Scientist: The binder covers a largely helical surface of a rubrerythrin diiron-binding domain-containing protein from Planctomycetota, where greasy side chains lie among charged ones. The partner is a 92-residue minibinder.

Target: MEKQIKDLGERIKELEKVIEVLIVIIPKEEATYKFYQDLAKFTKHEGARRMFIKVANQELSHKDMLEMELKRLQQEIEKLKSTGK

Starting binder: DKIDEEIVKPVLPYEESQKIFAAILKIIAAHPPNGSKESKILRELLDIAKKYSKQLRKIKKSKTYKEFVKELMEIAEEHSNQKSVVLKKLVN

Backbone model:
């Protein structure tokens, strides 16, 4: 029982570390999305513009995936805390 | 050609990404990674970000803005696709 409670606490601490990193990464992905979006707006070469639009949309989806993972981990932590009661 | 002032604005996300990358490395170094799926995936993302930051730094230092955009076009899709592959591991 004490080993299982200790292992549960270690899992929670690990997820909290992951959440700290996600909170920092998510704004970076939004900045990257805006970077490519702006390049697409101002690049006159049509092939380059289309590629920058494609990459910008992928970066936005990356931000969305990270936000979903953040929510999932917060919910997992809550579940783990109630199990450890 | 003369650098278009509007296109200069996107360079700021690159500079901010260097500060964010350094902050992430400090967090990871203070809390050594274990074998969790989530930690391994984040490390892969950071490795991709580190490689891309090196490529951007080299491109920016040595080029006119026109050449910078051309060379960025060559690596941008690869960088974004590599992130997509890694991030799909989070949903699976």
């Amino acid at each position: 029982m004490e080993k299982q409670i200790k292992d549960l606490g270690e899992r929670i601490k690990e997820l909290e570390k992951v959440i700290e990193v996600l909170i920092v990464i998510i704004p970076k992905e939004e900045a990257t999305y805006k970077f490519y979006q702006d390049l697409a707006k101002f690049t006159k070469h049509e092939g380059a513009r289309r590629m920058f639009i494609k990459v910008a949309n992928q970066e936005l989806s990356h931000k969305d995936m990270l936000e979903m993972e953040l929510k999932r981990l917060q919910q997992e932590i809550e579940k783990l805390k109630s199990t450890g009661k | 050609d003369k650098i278009d002032e509007e296109i200069v604005k996107p360079v700021l996300p690159y500079e901010e990404s260097q500060k964010i990358f350094a902050a992430i490395l400090k967090i990871i170094a203070a809390h050594p990674p274990n074998g969790s799926k989530e930690s391994k995936i984040l490390r892969e993302l950071l490795d991709i970000a580190k490689k891309y930051s090196k490529q951007l730094r080299k491109i920016k230092k040595s080029k006119t803005y026109k050449e910078f955009v051309k060379e960025l076009m060559e690596i941008a899709e690869e960088h974004s696709n590599q992130k997509s592959v890694v991030l799909k591991k989070l949903v699976n």

Colleague: All the complexes are modeled, so structures and binding outcomes alike are predictions rather than measurements. Each trial makes substitutions in the binder and is compared with the parent sequence, the best design so far.

Scientist: Trial 1 combines E38P and Y52H. Binder E38, in helix 2, forms salt bridges with target R11 and R72 and touches V18, while binder Y52 hydrogen-bonds to target Y36. Does this make the association less stable?

Colleague: Yes, it is predicted to be far less stable, and no reliable binding arrangement emerges. Proline may distort the helix, and the shorter histidine may miss target Y36.

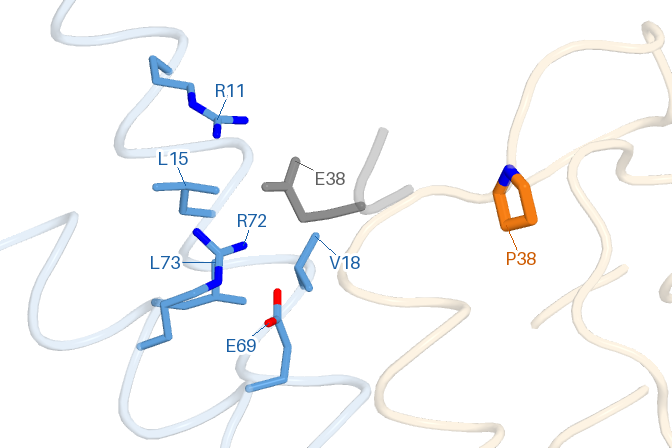
E38P is overlaid on the parent pose near target R11, V18 and R72, with the old side chain gray, the new one orange and target residues blue. Each close-up shows one of several predicted models, with close polar atoms joined by dashes; only those that persist from model to model count as bonds in the text.

Scientist: Trial 2 makes L87R and L90M in helix 3. Binder L87 rests on target H62, M65 and L66, and binder L90 on target E69. Which way does affinity shift?

Colleague: Sharply downward in the prediction, with no convincing placement of the binder. Arginine's charge probably suits that mostly nonpolar patch poorly, though the methionine could contribute.

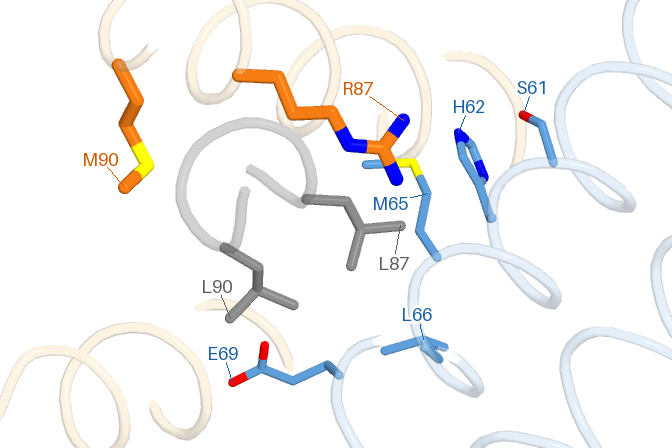
L87R and L90M are overlaid on the parent pose near target H62, M65, L66 and E69.

Scientist: Trial 3 pairs Y52K with A76L. Binder Y52 has its hydrogen bond to target Y36, and binder A76 sits against target Y36 and M51. Should these go into an affinity-maturation round?

Colleague: No, they are predicted to undermine binding. The lysine only grazes target Y36, and the leucine keeps Y36 but loses M51. Binder L72 also leaves target F35 and F52, suggesting that the bulkier leucine or the missing tyrosine disturbs nearby packing.

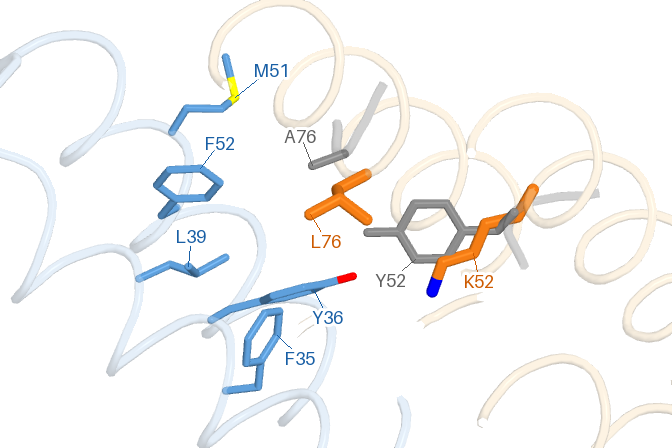
A76L and Y52K are shown with target F35, Y36, M51 and F52.

Scientist: Trial 4 tries S17F and E77F. Binder S17, in helix 1, just brushes target K28, and binder E77, in helix 3, forms a salt bridge with target K54. What happens to complex formation?

Colleague: It is predicted to be strongly disfavored, and the binder sits differently. Its F77 lies against target K54 and V55, while its F17 finds no lasting contact. The added packing may be a poor exchange for a charge pair.

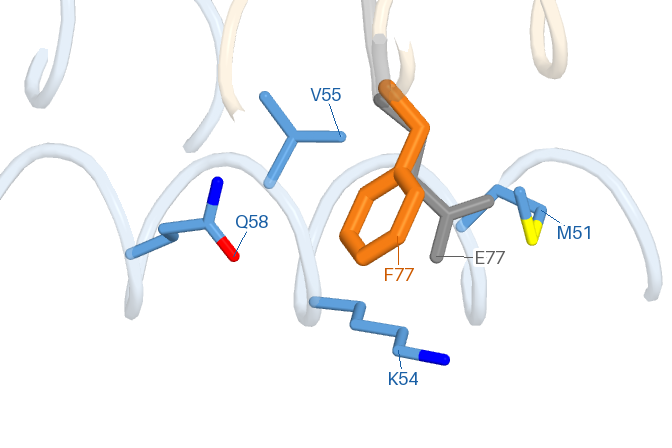
E77F is shown with target M51, K54, V55 and Q58.

Scientist: Trial 5 has I7F and A76N. Binder I7, in helix 1, has no regular target partner, and binder A76 touches target Y36 and M51. Is the association destabilized?

Colleague: Yes, greatly, according to the model, which finds no dependable pose. Both replacements tried at binder position 76 are larger than alanine, so space may be tight there, but neither is tested alone.

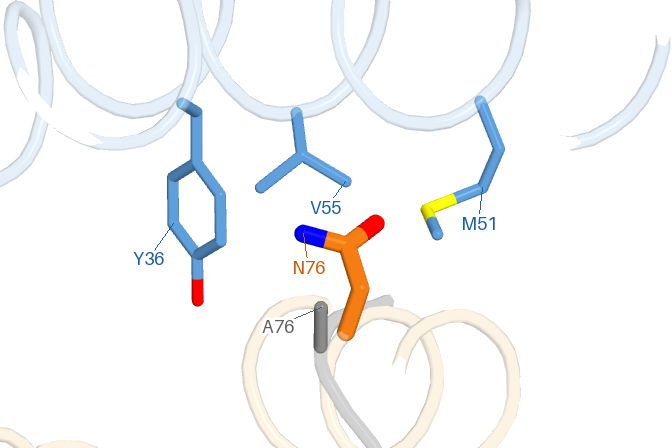
A76N is overlaid on the parent pose near target Y36, M51 and V55.

Scientist: Trial 6 makes P13R and I20V in helix 1. Binder P13 leans on target F35, and binder I20 on target V24 and K28. Does affinity rise or fall?

Colleague: It is expected to fall steeply. The binder takes another pose, in which neither new residue keeps hold of the target. Replacing one nonpolar side chain with a charge and shortening another plausibly loosens this helix's grip.

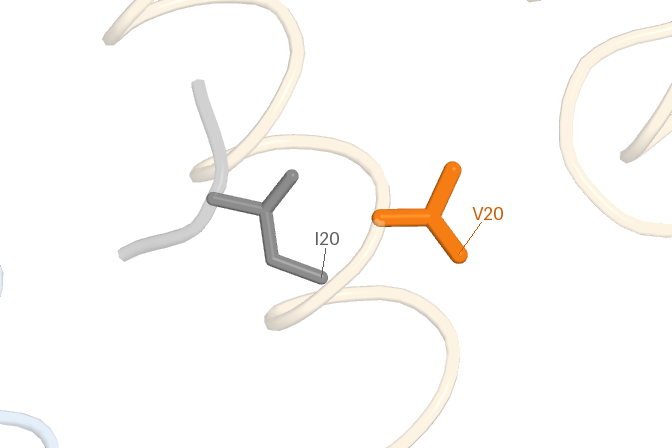
I20V is shown with the old binder overlaid on the new pose, with no target residue near enough to draw.

Scientist: Trial 7 brings E6M and I24V, also in helix 1. Binder E6 skims target F42, and binder I24 contacts target V24 and I25. Are these worth including in maturation?

Colleague: They are optional, as predicted binding is about the same, and the parent sequence stays. The methionine settles against target F42, and the valine touches target V21 and V24 but not I25. Small gains and losses may cancel.

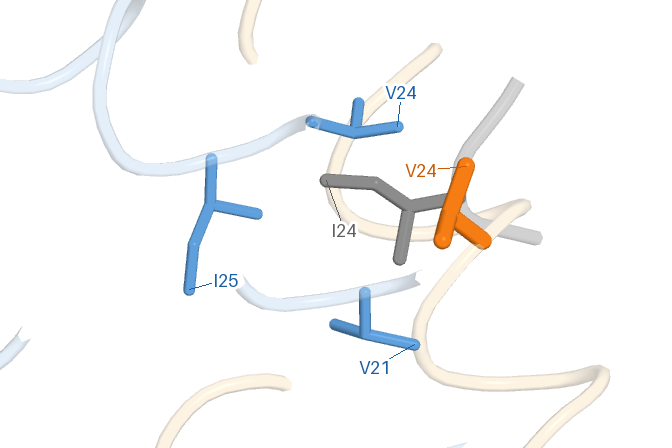
I24V is shown with target V21, V24 and I25.

Scientist: Trial 8 combines E38Q and L87N. Binder E38 pairs with target R11 and R72 but also lies near the like-charged E69 and E76. Binder L87 covers target H62, M65 and L66. How does complex formation fare?

Colleague: It is predicted to be heavily disfavored, with no trustworthy pose. Like arginine earlier, asparagine puts a polar group where binder L87 supplies nonpolar packing. That is a plausible cause, though the glutamine's effect cannot be separated.

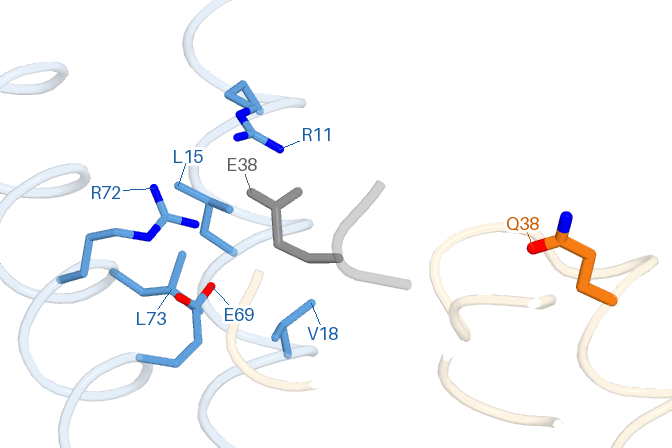
E38Q is overlaid on the parent pose near target R11, V18, E69 and R72.

Scientist: Trial 9 pairs E6L with L42Q. Binder E6 has only that glancing contact with target F42, while binder L42, in helix 2, nestles against target V18 and V21. Does the association lose stability?

Colleague: Yes, the predicted loss is large, and the binder's position becomes uncertain. I suspect the glutamine, since valine side chains offer its amide no hydrogen bonds.

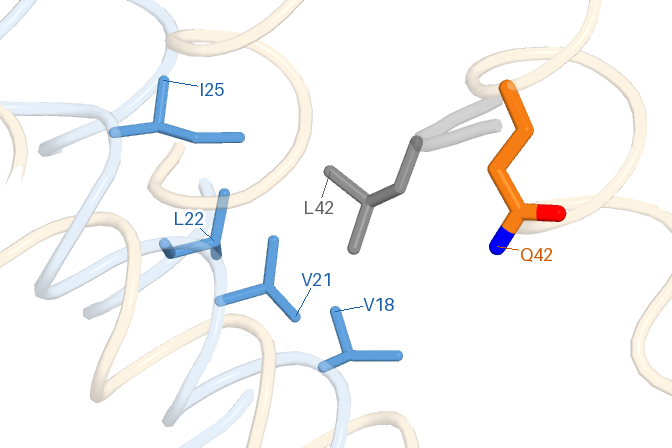
L42Q is overlaid on the parent pose near target V18, V21, L22 and I25.

Scientist: Trial 10 makes N34Q and E77F. Binder N34, in a loop, hydrogen-bonds to target E14, and binder E77 pairs with target K54. Where does affinity go?

Colleague: Far downward in the prediction, without a well-defined complex. Both trials containing E77F fare badly, which hints that the glutamate is useful in this pose, although each carries another substitution.

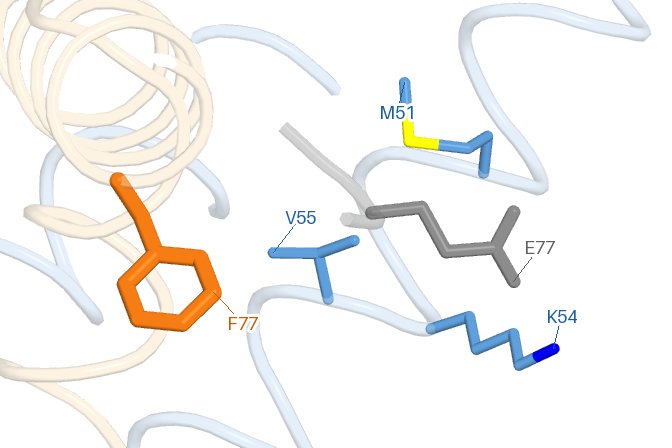
E77F is overlaid on the parent pose near target M51, K54 and V55.

Scientist: Trial 11 tries A22I and E38L. Binder A22, in helix 1, makes no sustained target contact. Binder E38 touches target V18, amid the opposite charges of R11 and R72 and the like charges of E69 and E76. Should these enter maturation?

Colleague: Yes, they are predicted to boost binding, and both join the parent sequence. The pose shifts, and binder L38 lies against target K17, V18 and V21. In helix 1, binder I7, V11 and Y14 gain contacts with target T43, F35 and K28, respectively, while binder H31 leaves target K17.

So the glutamate's salt bridges appear dispensable. Unlike proline or glutamine, leucine offers both a good helix-forming residue and a sizable greasy surface for the valines. Binder I22 still has no steady target contact, but it could help indirectly, so the credit belongs to the pair.

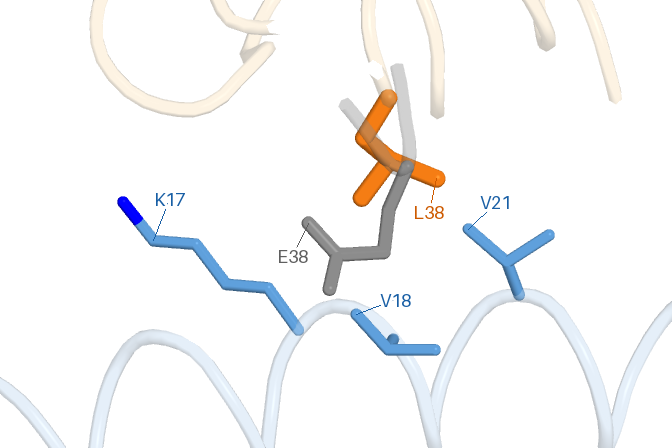
E38L is shown with target K17, V18 and V21, with the old binder overlaid on the new pose.

Scientist: Trial 12 adds Q18T and S80N. In this parent, binder Q18 touches and hydrogen-bonds to target K28, and binder S80 hydrogen-bonds to target Q58 and E59. What is the effect on complex formation?

Colleague: It is predicted to be favored, and both are carried forward. Binder T18 keeps the bond to target K28. Binder N80 bonds to target Q58 and also lies against it, though the bond to E59 goes, as does binder N81's bond to Q58. Elsewhere, binder Y65 gains a hydrogen bond to the backbone of target H45, and binder L87 and K88 reach target E29 and M65. The gain may reflect a better seating of helix 3.

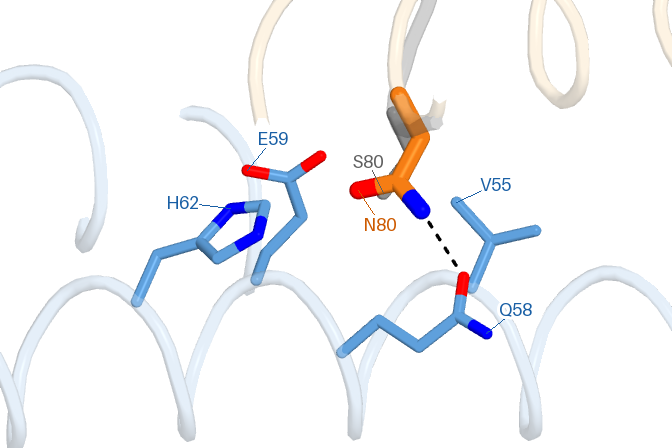
S80N is shown with target V55, Q58, E59 and H62.

Scientist: Trial 13 makes K66S and S84T in helix 3. Binder K66 has no consistent target partner, and binder S84 both contacts and hydrogen-bonds to target H62. Is the association less stable?

Colleague: No, predicted stability is about the same, and neither is kept. Threonine retains a hydroxyl and the bond to target H62, which probably explains the tolerance. The new serine only brushes target H45.

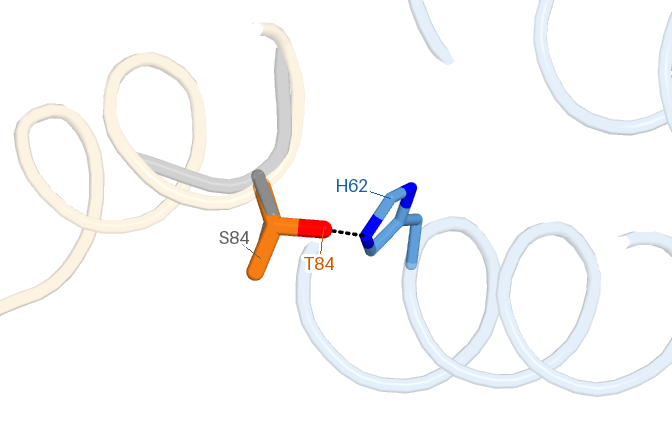
S84T is shown with target H62.

Scientist: Trial 14 combines L42Q and L45V in helix 2. Binder L42 now rests on target V21, and binder L45 on target I25. Which direction does affinity take?

Colleague: A large drop is predicted, and no credible pose remains. Again L42Q puts a polar group against a greasy surface, while the shorter valine may fall short of target I25.

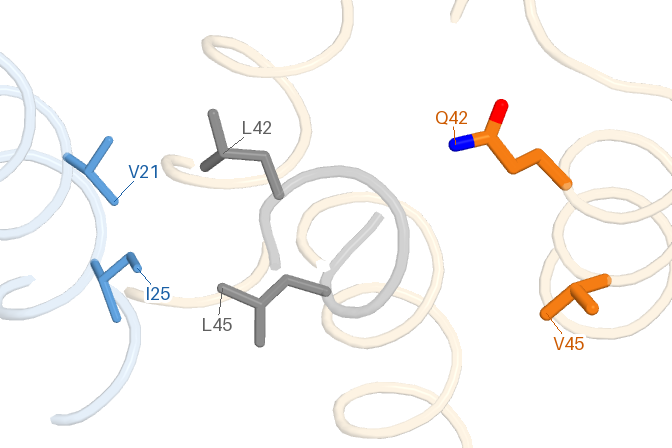
L42Q and L45V are overlaid on the parent pose near target V21 and I25.

Scientist: Trial 15 has S17V and K83E. Binder S17 now hydrogen-bonds to target K28, and binder K83, in helix 3, forms salt bridges with target E29 and E59. Do these belong in maturation?

Colleague: No, they are expected to undermine binding severely, and the model cannot place the binder with confidence. Charge reversal probably turns attraction to those glutamates into repulsion, and valine lacks serine's hydroxyl.

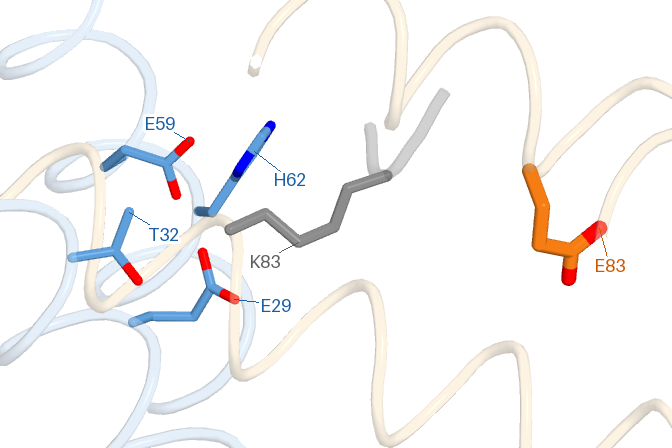
K83E is overlaid on the parent pose near target E29, T32, E59 and H62.

Scientist: Trial 16 pairs Y14M with L90V. Binder Y14 spreads over target K28, A31, T32 and F35, hydrogen-bonding to T32. Binder L90 now meets target V21, L22 and L66. What follows for complex formation?

Colleague: It is predicted to be strongly disfavored. The methionine keeps only target F35, and the valine only target L22. Binder S17 also loses its bond to target K28. Both replacements seem too small or slender to cover these surfaces.

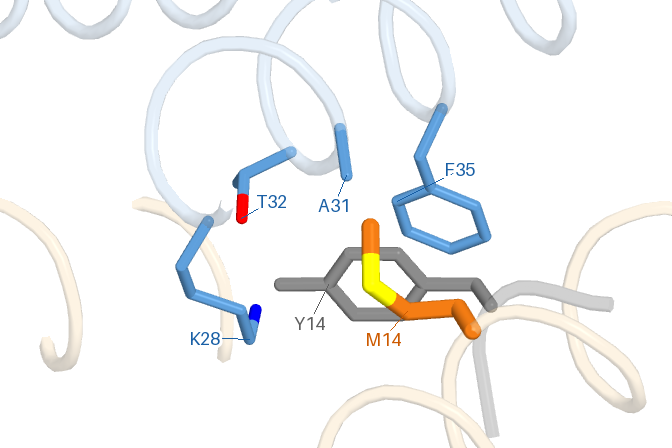
Y14M is shown with target K28, A31, T32 and F35.

Scientist: Trial 17 makes F21T and L72I. Binder F21, in helix 1, lies across target V24, I25 and K28, and binder L72, in helix 3, touches target L39 and F52. Does the association become less stable?

Colleague: Yes, much less stable in the prediction, and the pose shifts. The isoleucine keeps leucine's partners and adds target F35, but the threonine loses the ring's contacts and merely grazes target H62. Removing the aromatic side chain is the likelier cause.

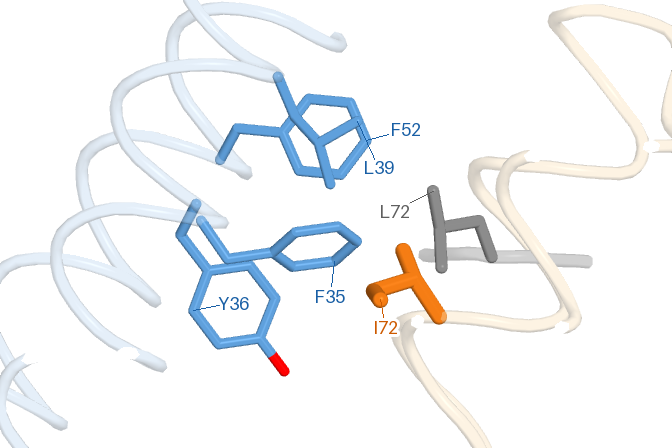
L72I is shown with target F35, Y36, L39 and F52.

Scientist: Which design comes out best overall?

Colleague: The one from trial 12, carrying Q18T, A22I, E38L and S80N. It is predicted to bind far better than the start, with a confidently modeled interface.

Final binder: DKIDEEIVKPVLPYEESTKIFIAILKIIAAHPPNGSKLSKILRELLDIAKKYSKQLRKIKKSKTYKEFVKELMEIAEEHNNQKSVVLKKLVN

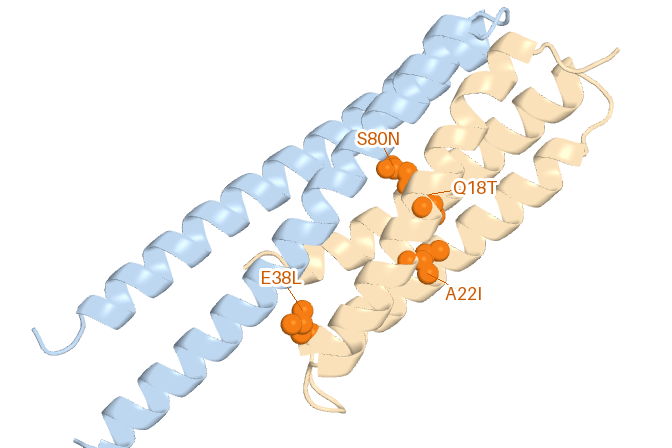
The whole final complex is shown with the target pale blue, the binder pale orange and the side chains that differ from the start as orange spheres.

Scientist: So what does this target want from a binder?

Colleague: The predictions favor broad nonpolar coverage, although paired substitutions leave each position's share uncertain. Binder leucines 38, 42, 45, 87 and 90 cover target V18, V21, L22, I25 and L66. Aromatic binder Y14 and F21 span the helix face from target V24 to F35. Binder I7, P10, L72 and M73 meet the patch around target L39, F42 and F52, with a small alanine at 76 beside target Y36.

Polar groups are favored where they have partners: binder K83 with target E29 and E59, S17 and T18 with target K28, Y52 with target Y36, N80 with target Q58, and a hydroxyl at 84 with target H62. The predictions argue against polar residues at binder positions 42 and 87, a negative charge at 83, proline at 38, extra bulk at 76, phenylalanine at 77, and smaller side chains at 14, 21, 45 and 90.